Mutations in an antibody Fv against a sesame pentatricopeptide repeat protein

The target is a chloroplastic pentatricopeptide repeat-containing protein from sesame, *Sesamum radiatum*; the sequence shown may be one domain of it.

Target: MISAYSKYGSVESAKELYDQMAEKDLLLYNAMIACFAQNNRAKEALQLFDEMLKPNANVQPDKMTLASAISACSQLGDSKYGTWIETYMRELGIGMDDHLATSFIDLYAKCGNIDKAHELFKSLQKGI

Starting antibody Fv, heavy then light variable domain: VH: EVQLVESGGGLIQPGGSLRLSCAASGLNINKGAMSWVRQAPGKGLEWVSVIRGGGNTHYADSVKGRFTISRDNSKNTLYLQMNSLRAEDTAVYYCARFGIRDYSWGQGTLVTVSS VL: DIQMTQSPSSLSASVGDRVTITCQASQDVSYLLNWYQQKPGKAPKLLIYDADDLETGVPSRFSGSGSGTDFTFTISSLQPEDIATYYCQQIDGAPYTFGQGTRLEIK

Predicted starting complex, target first:
């Protein structure tokens, strides 16, 4: 439902649906964060991601969450938060798959960290 | 509200062993990195060991081979097994969470290694 | 290992003064540096994470800046309750080393 509203450019309708939900599960967080990230609302995407990171939150980010958060970092040019997310993945033991690696390559390239983007690109080609 | 409660400290002779426990509530110890940090009397903070969410571990050189970090996920409890204790291991030992927007410390437990 | 060199090791200042503490890493740690306040007999309290982000509930007179190897911690207007020892810590890689500490006193 939220994905359909995002596809048709109705972020406010998706937000209203999200706000009506009594329980926020991982699927709902992922859908809304992706909606914000895909509709040039990167700051709101990261604010929602921050809510998931709180110690009292009932959910934990997965690879889909991280991909959307990194996309939002790319739109904002926020290499600091993106670097932190990479560290967060290490501390949780979440592996870098091809989708996440592509998202980080885009972030680092857009932020001018070409050496890091190149390293990841080489790693992706070798790991395939 | 996150709570980390250390226990198991005490007075021990050089060469002895102790096992420290850190009971956690308000967070899940297997969902991120957990560390032990120590502070000798009147001295600064020294990181000791970490166990990460994926289970891999690292140790400070000063304790490698003598200390073992572990966890029991069913009890939500972190452990530090300390063997071959030396006088320089005398410190308050804290358990702590770093690196995941949940920066929590326990109150510490004192370990004194003395003849 | 990444060494953290903190300066000064101690300082005294008057209430209302601007206080600055620096921390230098032996290699690039990006933004992965925390600042802690520790009062006698207490566990360290996080003030600043990721170089410049203020922890929830920490007064706005505390701030951090820097990246890479050179970091600064600032108290814009010193208060009596700020008497403590302050530590930096890098979290880029194990061992997650601390600076040696800065003891802050009020004149």
């Amino acid at each position: 439902m939220i994905s359909a509203y995002s596809k048709y450019g109705s972020v406010e309708s998706a937000k209203e649906l999200y706000d009506q939900m009594a329980e926020k599960d991982l699927l709902l967080y992922n859908a809304m964060i992706a909606c914000f990230a895909q509709n040039n609302r990167a700051k709101e995407a990261l604010q929602l991601f921050d809510e998931m990171l709180k110690p009292n939150a009932n959910v934990q980010p997965d690879k889909m969450t991280l991909a959307s958060a990194i996309s939002a970092c790319s739109q904002l040019g926020d290499s600091k938060y993106g670097t932190w997310i990479e560290t967060y993945m290490r501390e949780l033991g979440i592996g870098m798959d091809d989708h996440l690696a592509t998202s980080f390559i885009d972030l680092y390239a857009k932020c001018g960290n070409i050496d890091k983007a190149h390293e990841l690109f080489k790693s992706l080609q070798k790991g395939i | 509200e996150v709570q980390l409660v250390e226990s198991g400290g005490g007075l021990i002779q050089p060469g002895g062993s102790l096992r420290l426990s850190c009971a956690a509530s308000g967070l899940n110890i297997n969902k991120g990195a957990m560390s032990w940090v120590r502070q000798a009397p009147g001295k600064g903070l020294e990181w000791v060991s970490v166990i990460r969410g994926g289970g891999n571990t690292h140790y400070a050189d000063s304790v490698k081979g003598r200390f073992t970090i572990s966890r029991d996920n069913s009890k939500n409890t972190l452990y530090l097994q300390m063997n071959s204790l030396r006088a320089e291991d005398t410190a308050v030992y804290y358990c702590a969470r770093f690196g995941i927007r949940d920066y929590s410390w326990g109150q510490g437990t004192l370990v004194t290694v003395s003849s | 290992d990444i060494q953290m060199t903190q300066s000064p090791s101690s300082l005294s200042a008057s209430v209302g003064d601007r206080v600055t503490i620096t921390c230098q890493a032996s290699q690039d740690v990006s933004y992965l540096l925390n600042w802690y306040q520790q009062k006698p007999g207490k566990a360290p309290k996080l003030l600043i994470y990721d170089a410049d982000d203020l922890e929830t509930g920490v007064p706005s007179r505390f701030s951090g800046s820097g990246s890479g190897t050179d970091f600064t911690f600032t108290i814009s207007s010193l208060q009596p309750e700020d008497i403590a020892t302050y530590y930096c810590q890098q979290i880029d890689g194990a061992p997650y080393t601390f600076g040696q500490g800065t003891r802050l006193e009020i004149k």

All structures here are computed, and so are the outcomes: each is a predicted change in binding, not one measured in the lab.

What happens when two light-touch positions in the binder, one on each chain, are given bulkier or greasier side chains? The first variant carries H:G32I in CDR-H1 and L:D52I in CDR-L2, where H: marks the heavy chain, L: the light chain, and numbers run sequentially along each. It is predicted to bind worse than the starting antibody, which therefore remains the working design, the version that later mutations build on. H:Gly32 only grazes the target's Leu92, while L:Asp52 forms a salt bridge with the target's Lys80. Isoleucine has no charge to offer that lysine, which probably contributes to the loss. The model gives no reliable placement for either new side chain, so the share owed to H:G32I stays open.

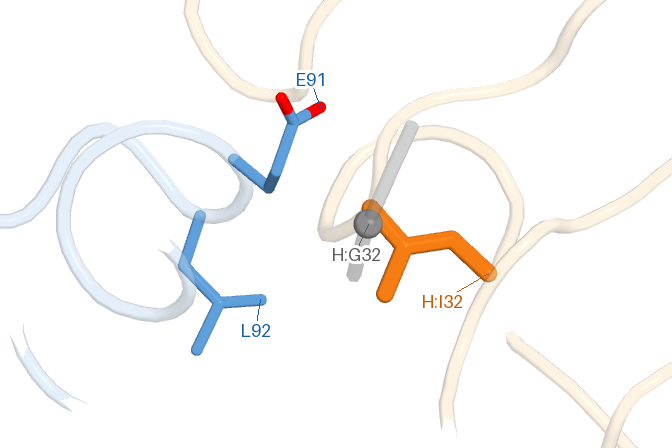
Close-up of H:G32I laid onto the earlier design's pose, with the old side chain in gray, the new one in orange and the target's Glu91 and Leu92 in blue. In every panel, a dashed line is a polar contact in that particular model; the description keeps to bonds found in a majority of the models.

Can the first heavy-chain loop take a long side chain while the first light-chain loop takes a rigid one? This variant combines H:G26M with L:L32P. It is expected to hurt binding, and the working design is unchanged. H:Gly26, at the start of CDR-H1, lies at the edge of the interface near the target's Pro55. L:Leu32, in CDR-L1, rests against the target's Thr87. Proline restricts the backbone, so it may disturb the loop, but neither replacement has a dependable modelled position and the two effects cannot be separated.

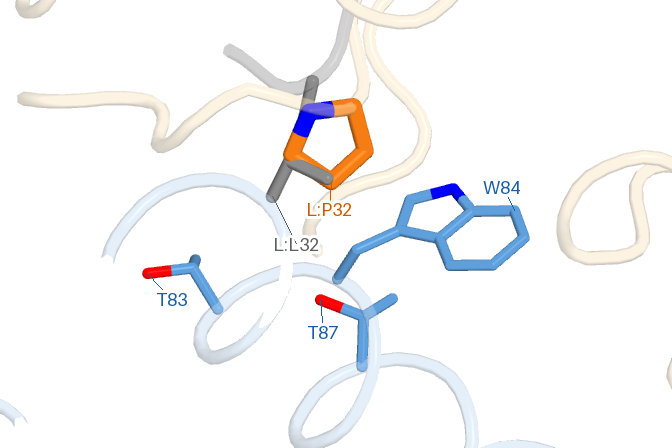
Close-up of L:L32P with the target's Thr83, Trp84 and Thr87.

Could a tyrosine stand in for an arginine in CDR-H3, with a small polar residue in CDR-L1? The mutations are H:R101Y and L:L32S, and together they are predicted to be deleterious. In the working design, H:Arg101 makes a salt bridge with the target's Asp50, hydrogen-bonds to its Tyr81 and lies against Tyr81 and Trp84. Tyrosine keeps a large polar side chain but loses the positive charge, a likely cost beside an aspartate. L:Ser32 replaces the leucine that touches the target's Thr87, and its contribution is unknown because the new contacts are not modelled with confidence.

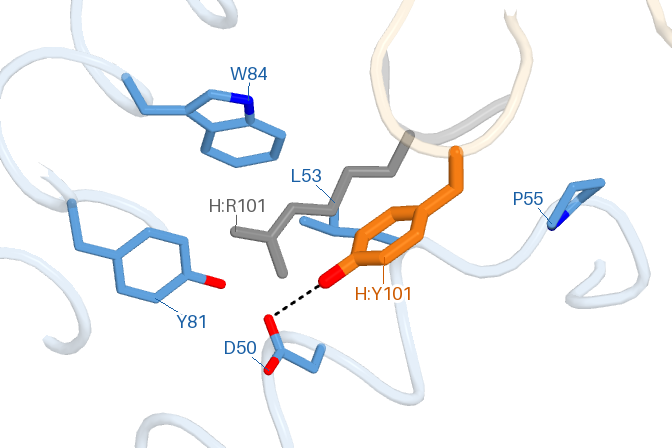
Close-up of H:R101Y with the target's Asp50, Leu53, Pro55, Tyr81 and Trp84.

What if the heavy chain swaps one basic residue for another in CDR-H1 and gains a polar side chain in CDR-H2? With H:K31R and H:G54N, the variant is predicted to bind better, and both mutations are carried forward. H:Lys31 only leans on the target's Gln60. H:Arg31 has hydrogen bonds to the backbone of the target's Ala57 and Asn58 and also contacts Val59 and Gln60. At position 54, glycine merely brushes the target's Leu92 and Gly93, whereas H:Asn54 sits against both and gains a backbone-to-backbone hydrogen bond with Leu92. The additional polar contacts plausibly explain the gain, though the pair was tried together and neither mutation can claim it alone.

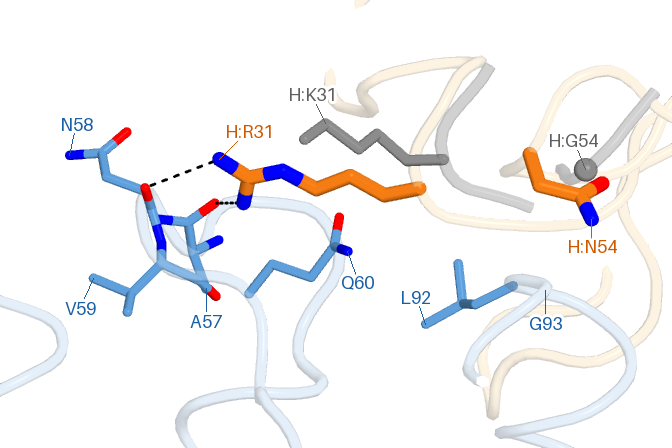
Close-up of H:K31R and H:G54N with the target's Ala57, Asn58, Val59, Gln60, Leu92 and Gly93.

Does H:31 need its long side chain, and can a larger aromatic residue serve at L:31? The test is H:R31S with L:Y31W. This variant is expected to be a much weaker binder, so the working design keeps both original residues. Serine is too short to reproduce the reach of H:Arg31 to the backbone of the target's Ala57 and Asn58, which may account for part of the drop. In CDR-L1, L:Tyr31 lies against the target's Lys80. Tryptophan is also aromatic, but the model does not settle on where it goes, so its effect cannot be judged separately.

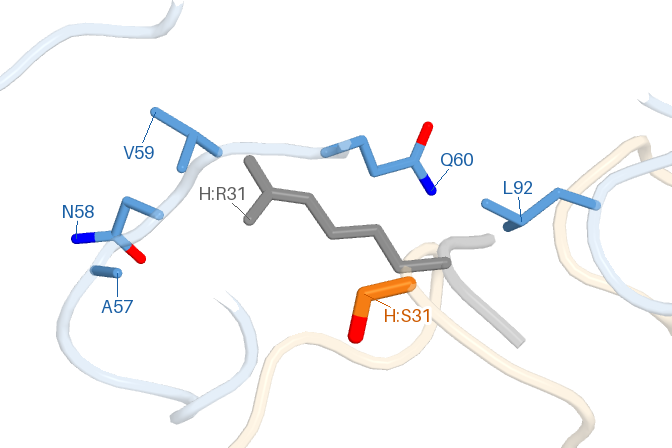
Close-up of H:R31S with the target's Ala57, Asn58, Val59, Gln60 and Leu92.

Would a bigger hydrophobic residue in CDR-H3 help if CDR-L1 also gained a positive charge? The mutations are H:I100F and L:Y31R, and the combination is predicted to be deleterious. This time the pose is clear. H:Ile100 has slight contact with the target's Leu53, Trp84 and Tyr88; H:Phe100 fills out against all three and reaches Tyr81 as well. Yet L:Arg31 now sits near the target's Lys80, and two like charges repel, which may outweigh the added contact. Elsewhere, H:Val2 loses its contact with the target's Pro55, and H:Arg31 trades some of its contacts for others. More buried surface at one position does not guarantee a better binder.

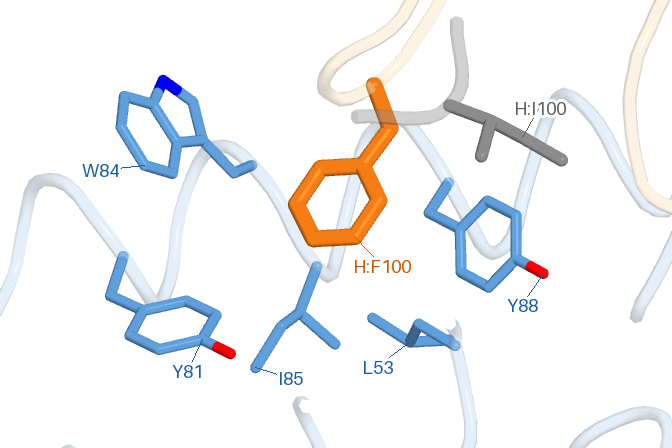
Close-up of H:I100F with the target's Leu53, Tyr81, Trp84, Ile85 and Tyr88.

If a positive charge is placed beside a lysine in one variant, what does a negative one do in the same spot? Here L:Y31E is paired with H:L27I, a subtle change of shape in CDR-H1. The variant is predicted to bind worse, and neither mutation is kept. H:Leu27 makes only marginal contact with the target's Pro55. L:Glu31 could in principle attract the target's Lys80, but it gives up the aromatic ring that tyrosine lays against it. No trustworthy position emerges for the glutamate, so the contacts do not explain the result; opposite charge alone is evidently not a sure remedy here.

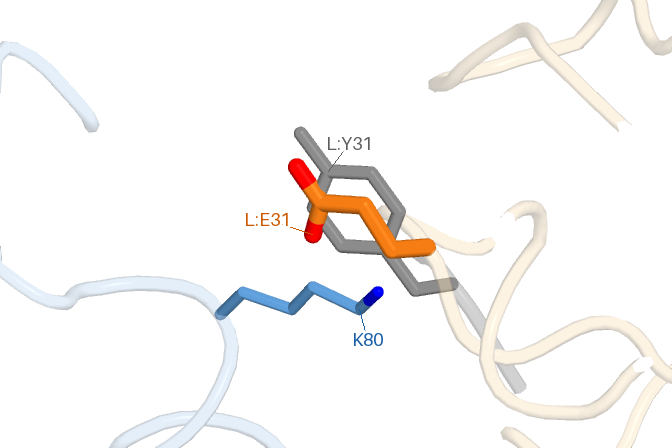
Close-up of L:Y31E with the target's Lys80.

Can CDR-H1 manage with a shorter polar residue at 31 and no side chain at 33? The variant joins H:R31N to H:A33G. It is predicted to be neutral, so the working design stays as it is. H:Asn31 gives up the hydrogen bonds to the backbone of the target's Ala57 and Asn58 but makes one to Gln60. H:Gly33 has less contact with the target's Glu91 than alanine did, and H:Arg52 no longer lies against that glutamate. Gains and losses may roughly cancel, though the two mutations might also pull in opposite directions.

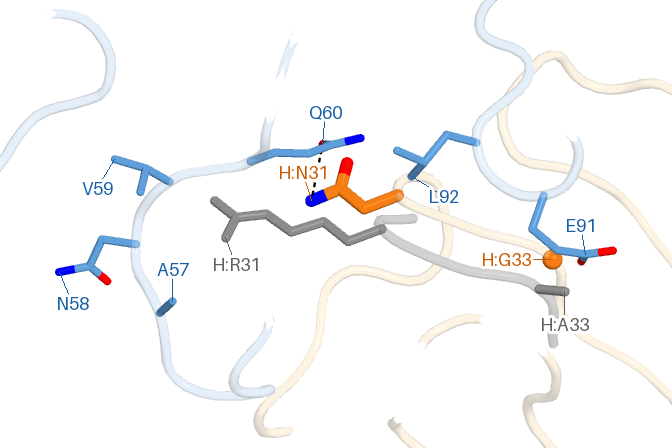
Close-up of H:R31N and H:A33G with the target's Ala57, Asn58, Val59, Gln60, Glu91 and Leu92.

How much depends on the CDR-H2 glycine and the CDR-H3 arginine? Changing them with H:G53N and H:R101I is expected to hurt badly, and the working design holds. H:Gly53 shares a backbone-to-backbone hydrogen bond with the target's Glu91, and H:Arg101 pairs with Asp50 while resting on Tyr81 and Trp84. Isoleucine can still offer bulk but cannot form the salt bridge, a probable part of the loss. Whether asparagine spoils the bond at position 53 is unclear, since the model is unsure of the new arrangement.

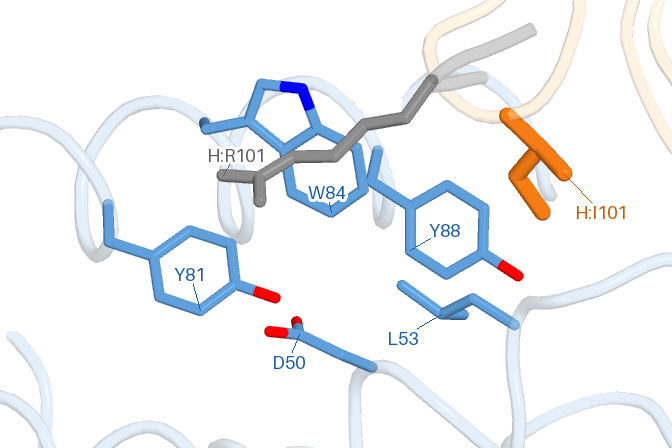
Close-up of H:R101I with the target's Asp50, Leu53, Tyr81, Trp84 and Tyr88.

Would leucine do any better at H:101, alongside a neutral polar residue at L:31? The pair is H:R101L and L:Y31Q, and it is predicted to be strongly deleterious. Leucine, like isoleucine, is hydrophobic and uncharged, so it leaves the target's Asp50 without its partner. Glutamine removes the ring that L:Tyr31 sets against the target's Lys80. Both are plausible costs, but their shares are not known, and the new contacts are not resolved reliably.

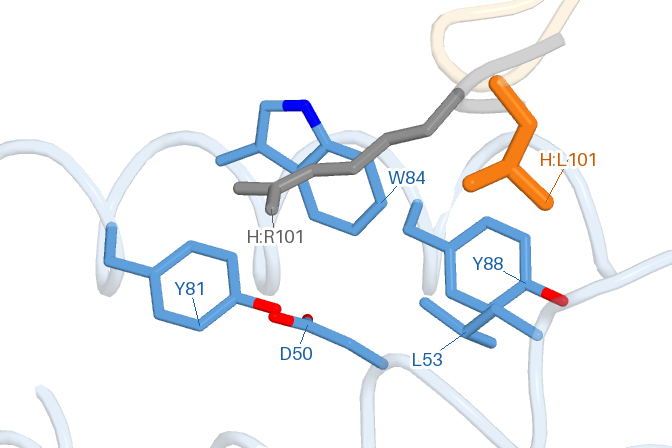
Close-up of H:R101L with the target's Asp50, Leu53, Tyr81, Trp84 and Tyr88.

Can the light chain trade polarity for an aromatic ring at 30 and a small side chain at 52? This variant carries L:S30F and L:D52A, and it is expected to be a weaker binder. L:Ser30, in CDR-L1, sits lightly by the target's Thr83. L:Asp52 once again provides the salt bridge to Lys80, and alanine, being uncharged, cannot replace it. That loss is the simplest inference, although the phenylalanine may also contribute and has no well-defined modelled position.

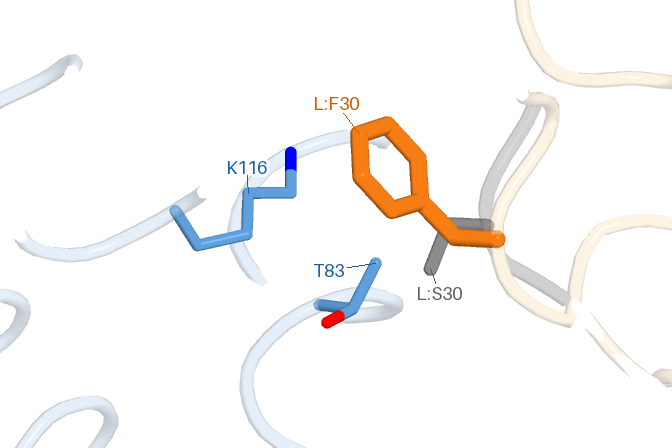
Close-up of L:S30F with the target's Thr83 and Lys116.

What does H:A33G do when H:Arg31 is left in place and L:L32N is added? This variant is predicted to be beneficial, and both mutations join the working design. H:Ala33 has side-chain contact with the target's Glu91; H:Gly33 instead has a backbone-to-backbone hydrogen bond with it. L:Leu32 touches the target's Thr87, while L:Asn32 hydrogen-bonds to it, a more natural match for a polar threonine. H:Asn54 also gains a hydrogen bond to the backbone of the target's Gly93. There are losses too: H:Val2 leaves Pro55, and H:Arg31 drops its bond to the backbone of Asn58. The improvement belongs to the pair, not to either mutation by itself.

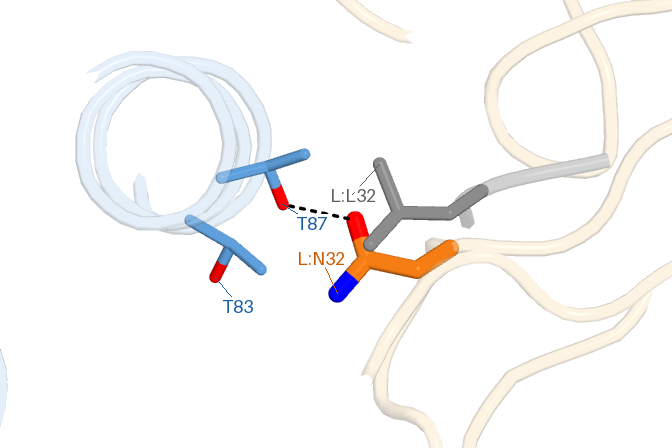
Close-up of L:L32N with the target's Thr83 and Thr87.

Is there room for an aromatic side chain at H:53, and can L:53 do without its acid? With H:G53F and L:D53G, the variant is predicted to bind far worse. H:Gly53 holds a backbone-to-backbone hydrogen bond with the target's Glu91, and L:Asp53 forms a salt bridge with Lys80. Glycine at L:53 removes that negative charge, a likely penalty. Phenylalanine's bulk may be a second, but the model offers no firm view of it.

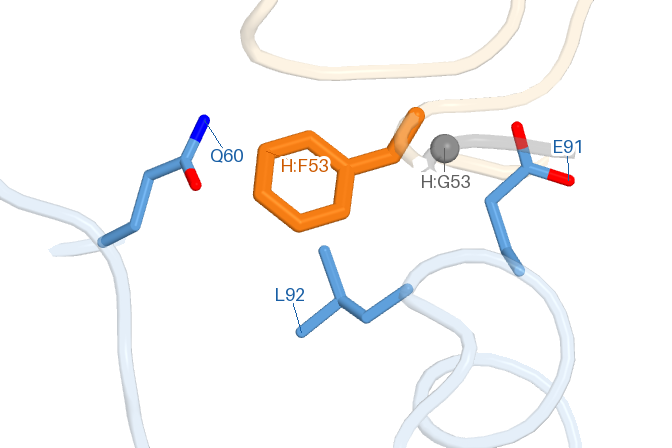
Close-up of H:G53F with the target's Gln60, Glu91 and Leu92.

What if an acid is added in CDR-H3 while one is removed from CDR-L2? The mutations are H:G99D and L:D52G, and the result is expected to be a far weaker binder. H:Gly99 lies close to the target's Trp84, Thr87 and Glu91, so an aspartate there would bring a negative charge near another one. L:Gly52, meanwhile, cannot keep the salt bridge to Lys80. Either change could be costly, and this variant does not tell them apart.

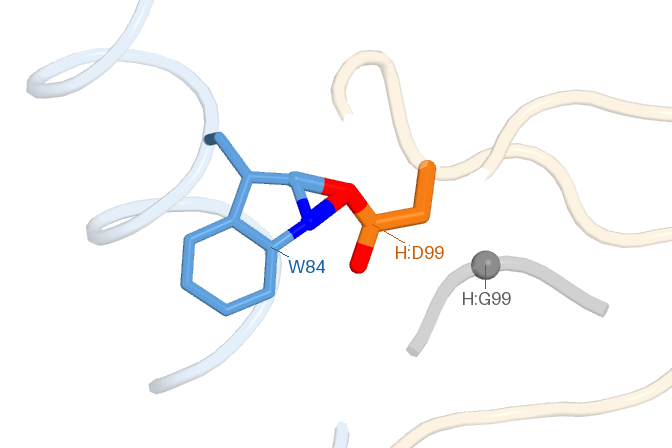
Close-up of H:G99D with the target's Trp84.

Can a smaller, more polar residue replace isoleucine at H:100, with another threonine added at L:94? The variant combines H:I100T with L:A94T. It is predicted to bind better, and both mutations are carried forward. H:Thr100 keeps the contacts that isoleucine made with the target's Tyr88 and Glu91. Around it, the backbone of H:Gly99 gains a hydrogen bond to Trp84, and H:Arg52 again lies against Glu91. L:94, in CDR-L3, has no lasting contact with the target before or after, so nothing visible there explains a benefit. Threonine's polarity may suit the spot beside Glu91, but the credit remains shared.

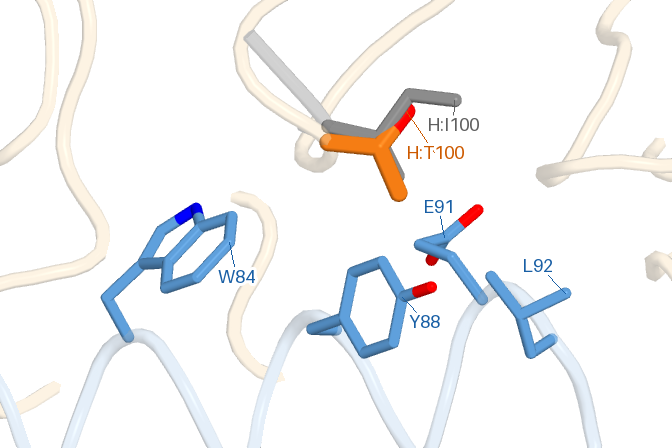
Close-up of H:I100T with the target's Trp84, Tyr88, Glu91 and Leu92.

This last variant is the best design overall, and it is predicted to bind far better than the starting antibody. It differs by H:K31R, H:A33G, H:G54N, H:I100T, L:L32N and L:A94T.

Final design, heavy then light variable domain: VH: EVQLVESGGGLIQPGGSLRLSCAASGLNINRGGMSWVRQAPGKGLEWVSVIRGNGNTHYADSVKGRFTISRDNSKNTLYLQMNSLRAEDTAVYYCARFGTRDYSWGQGTLVTVSS VL: DIQMTQSPSSLSASVGDRVTITCQASQDVSYNLNWYQQKPGKAPKLLIYDADDLETGVPSRFSGSGSGTDFTFTISSLQPEDIATYYCQQIDGTPYTFGQGTRLEIK

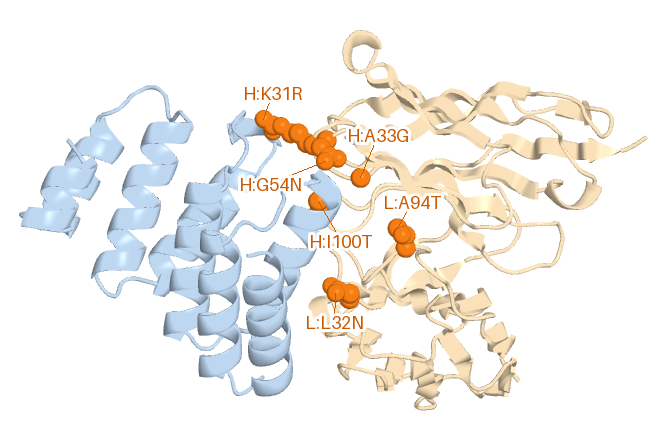
The whole final complex, with the target in pale blue, the binder in pale orange and the side chains that differ from the start as orange spheres.

What does this target want from a binder? The predictions favor matching its charges first. Its Asp50 calls for a positive side chain, supplied by H:Arg101; tyrosine, isoleucine and leucine there all came with losses, though always beside a second mutation. Its Lys80 favors the acids L:Asp52 and L:Asp53. Every variant that removed one of them is predicted to be worse, again never in isolation.

Near the target's Glu91, the predictions favor compact residues that let the backbone approach. H:Gly33 and H:Gly53 both form backbone hydrogen bonds there, with H:Arg52 adding a salt bridge. Asparagine or phenylalanine at H:53 is best avoided, as is an acid at H:99, with the caution that each was tested in a pair. H:Asn54 suits the neighboring Leu92 and Gly93.

At the edges, a long basic side chain at H:31 can reach the target's backbone, although asparagine was tolerated alongside H:A33G. L:Tyr31 is worth keeping against Lys80, since tryptophan, arginine, glutamate and glutamine all appeared in weaker variants. L:32 favors asparagine facing Thr87; serine and proline fared worse, but with other mutations present. At H:100, threonine looks more promising than phenylalanine, a reminder that added bulk is not the same as a better fit.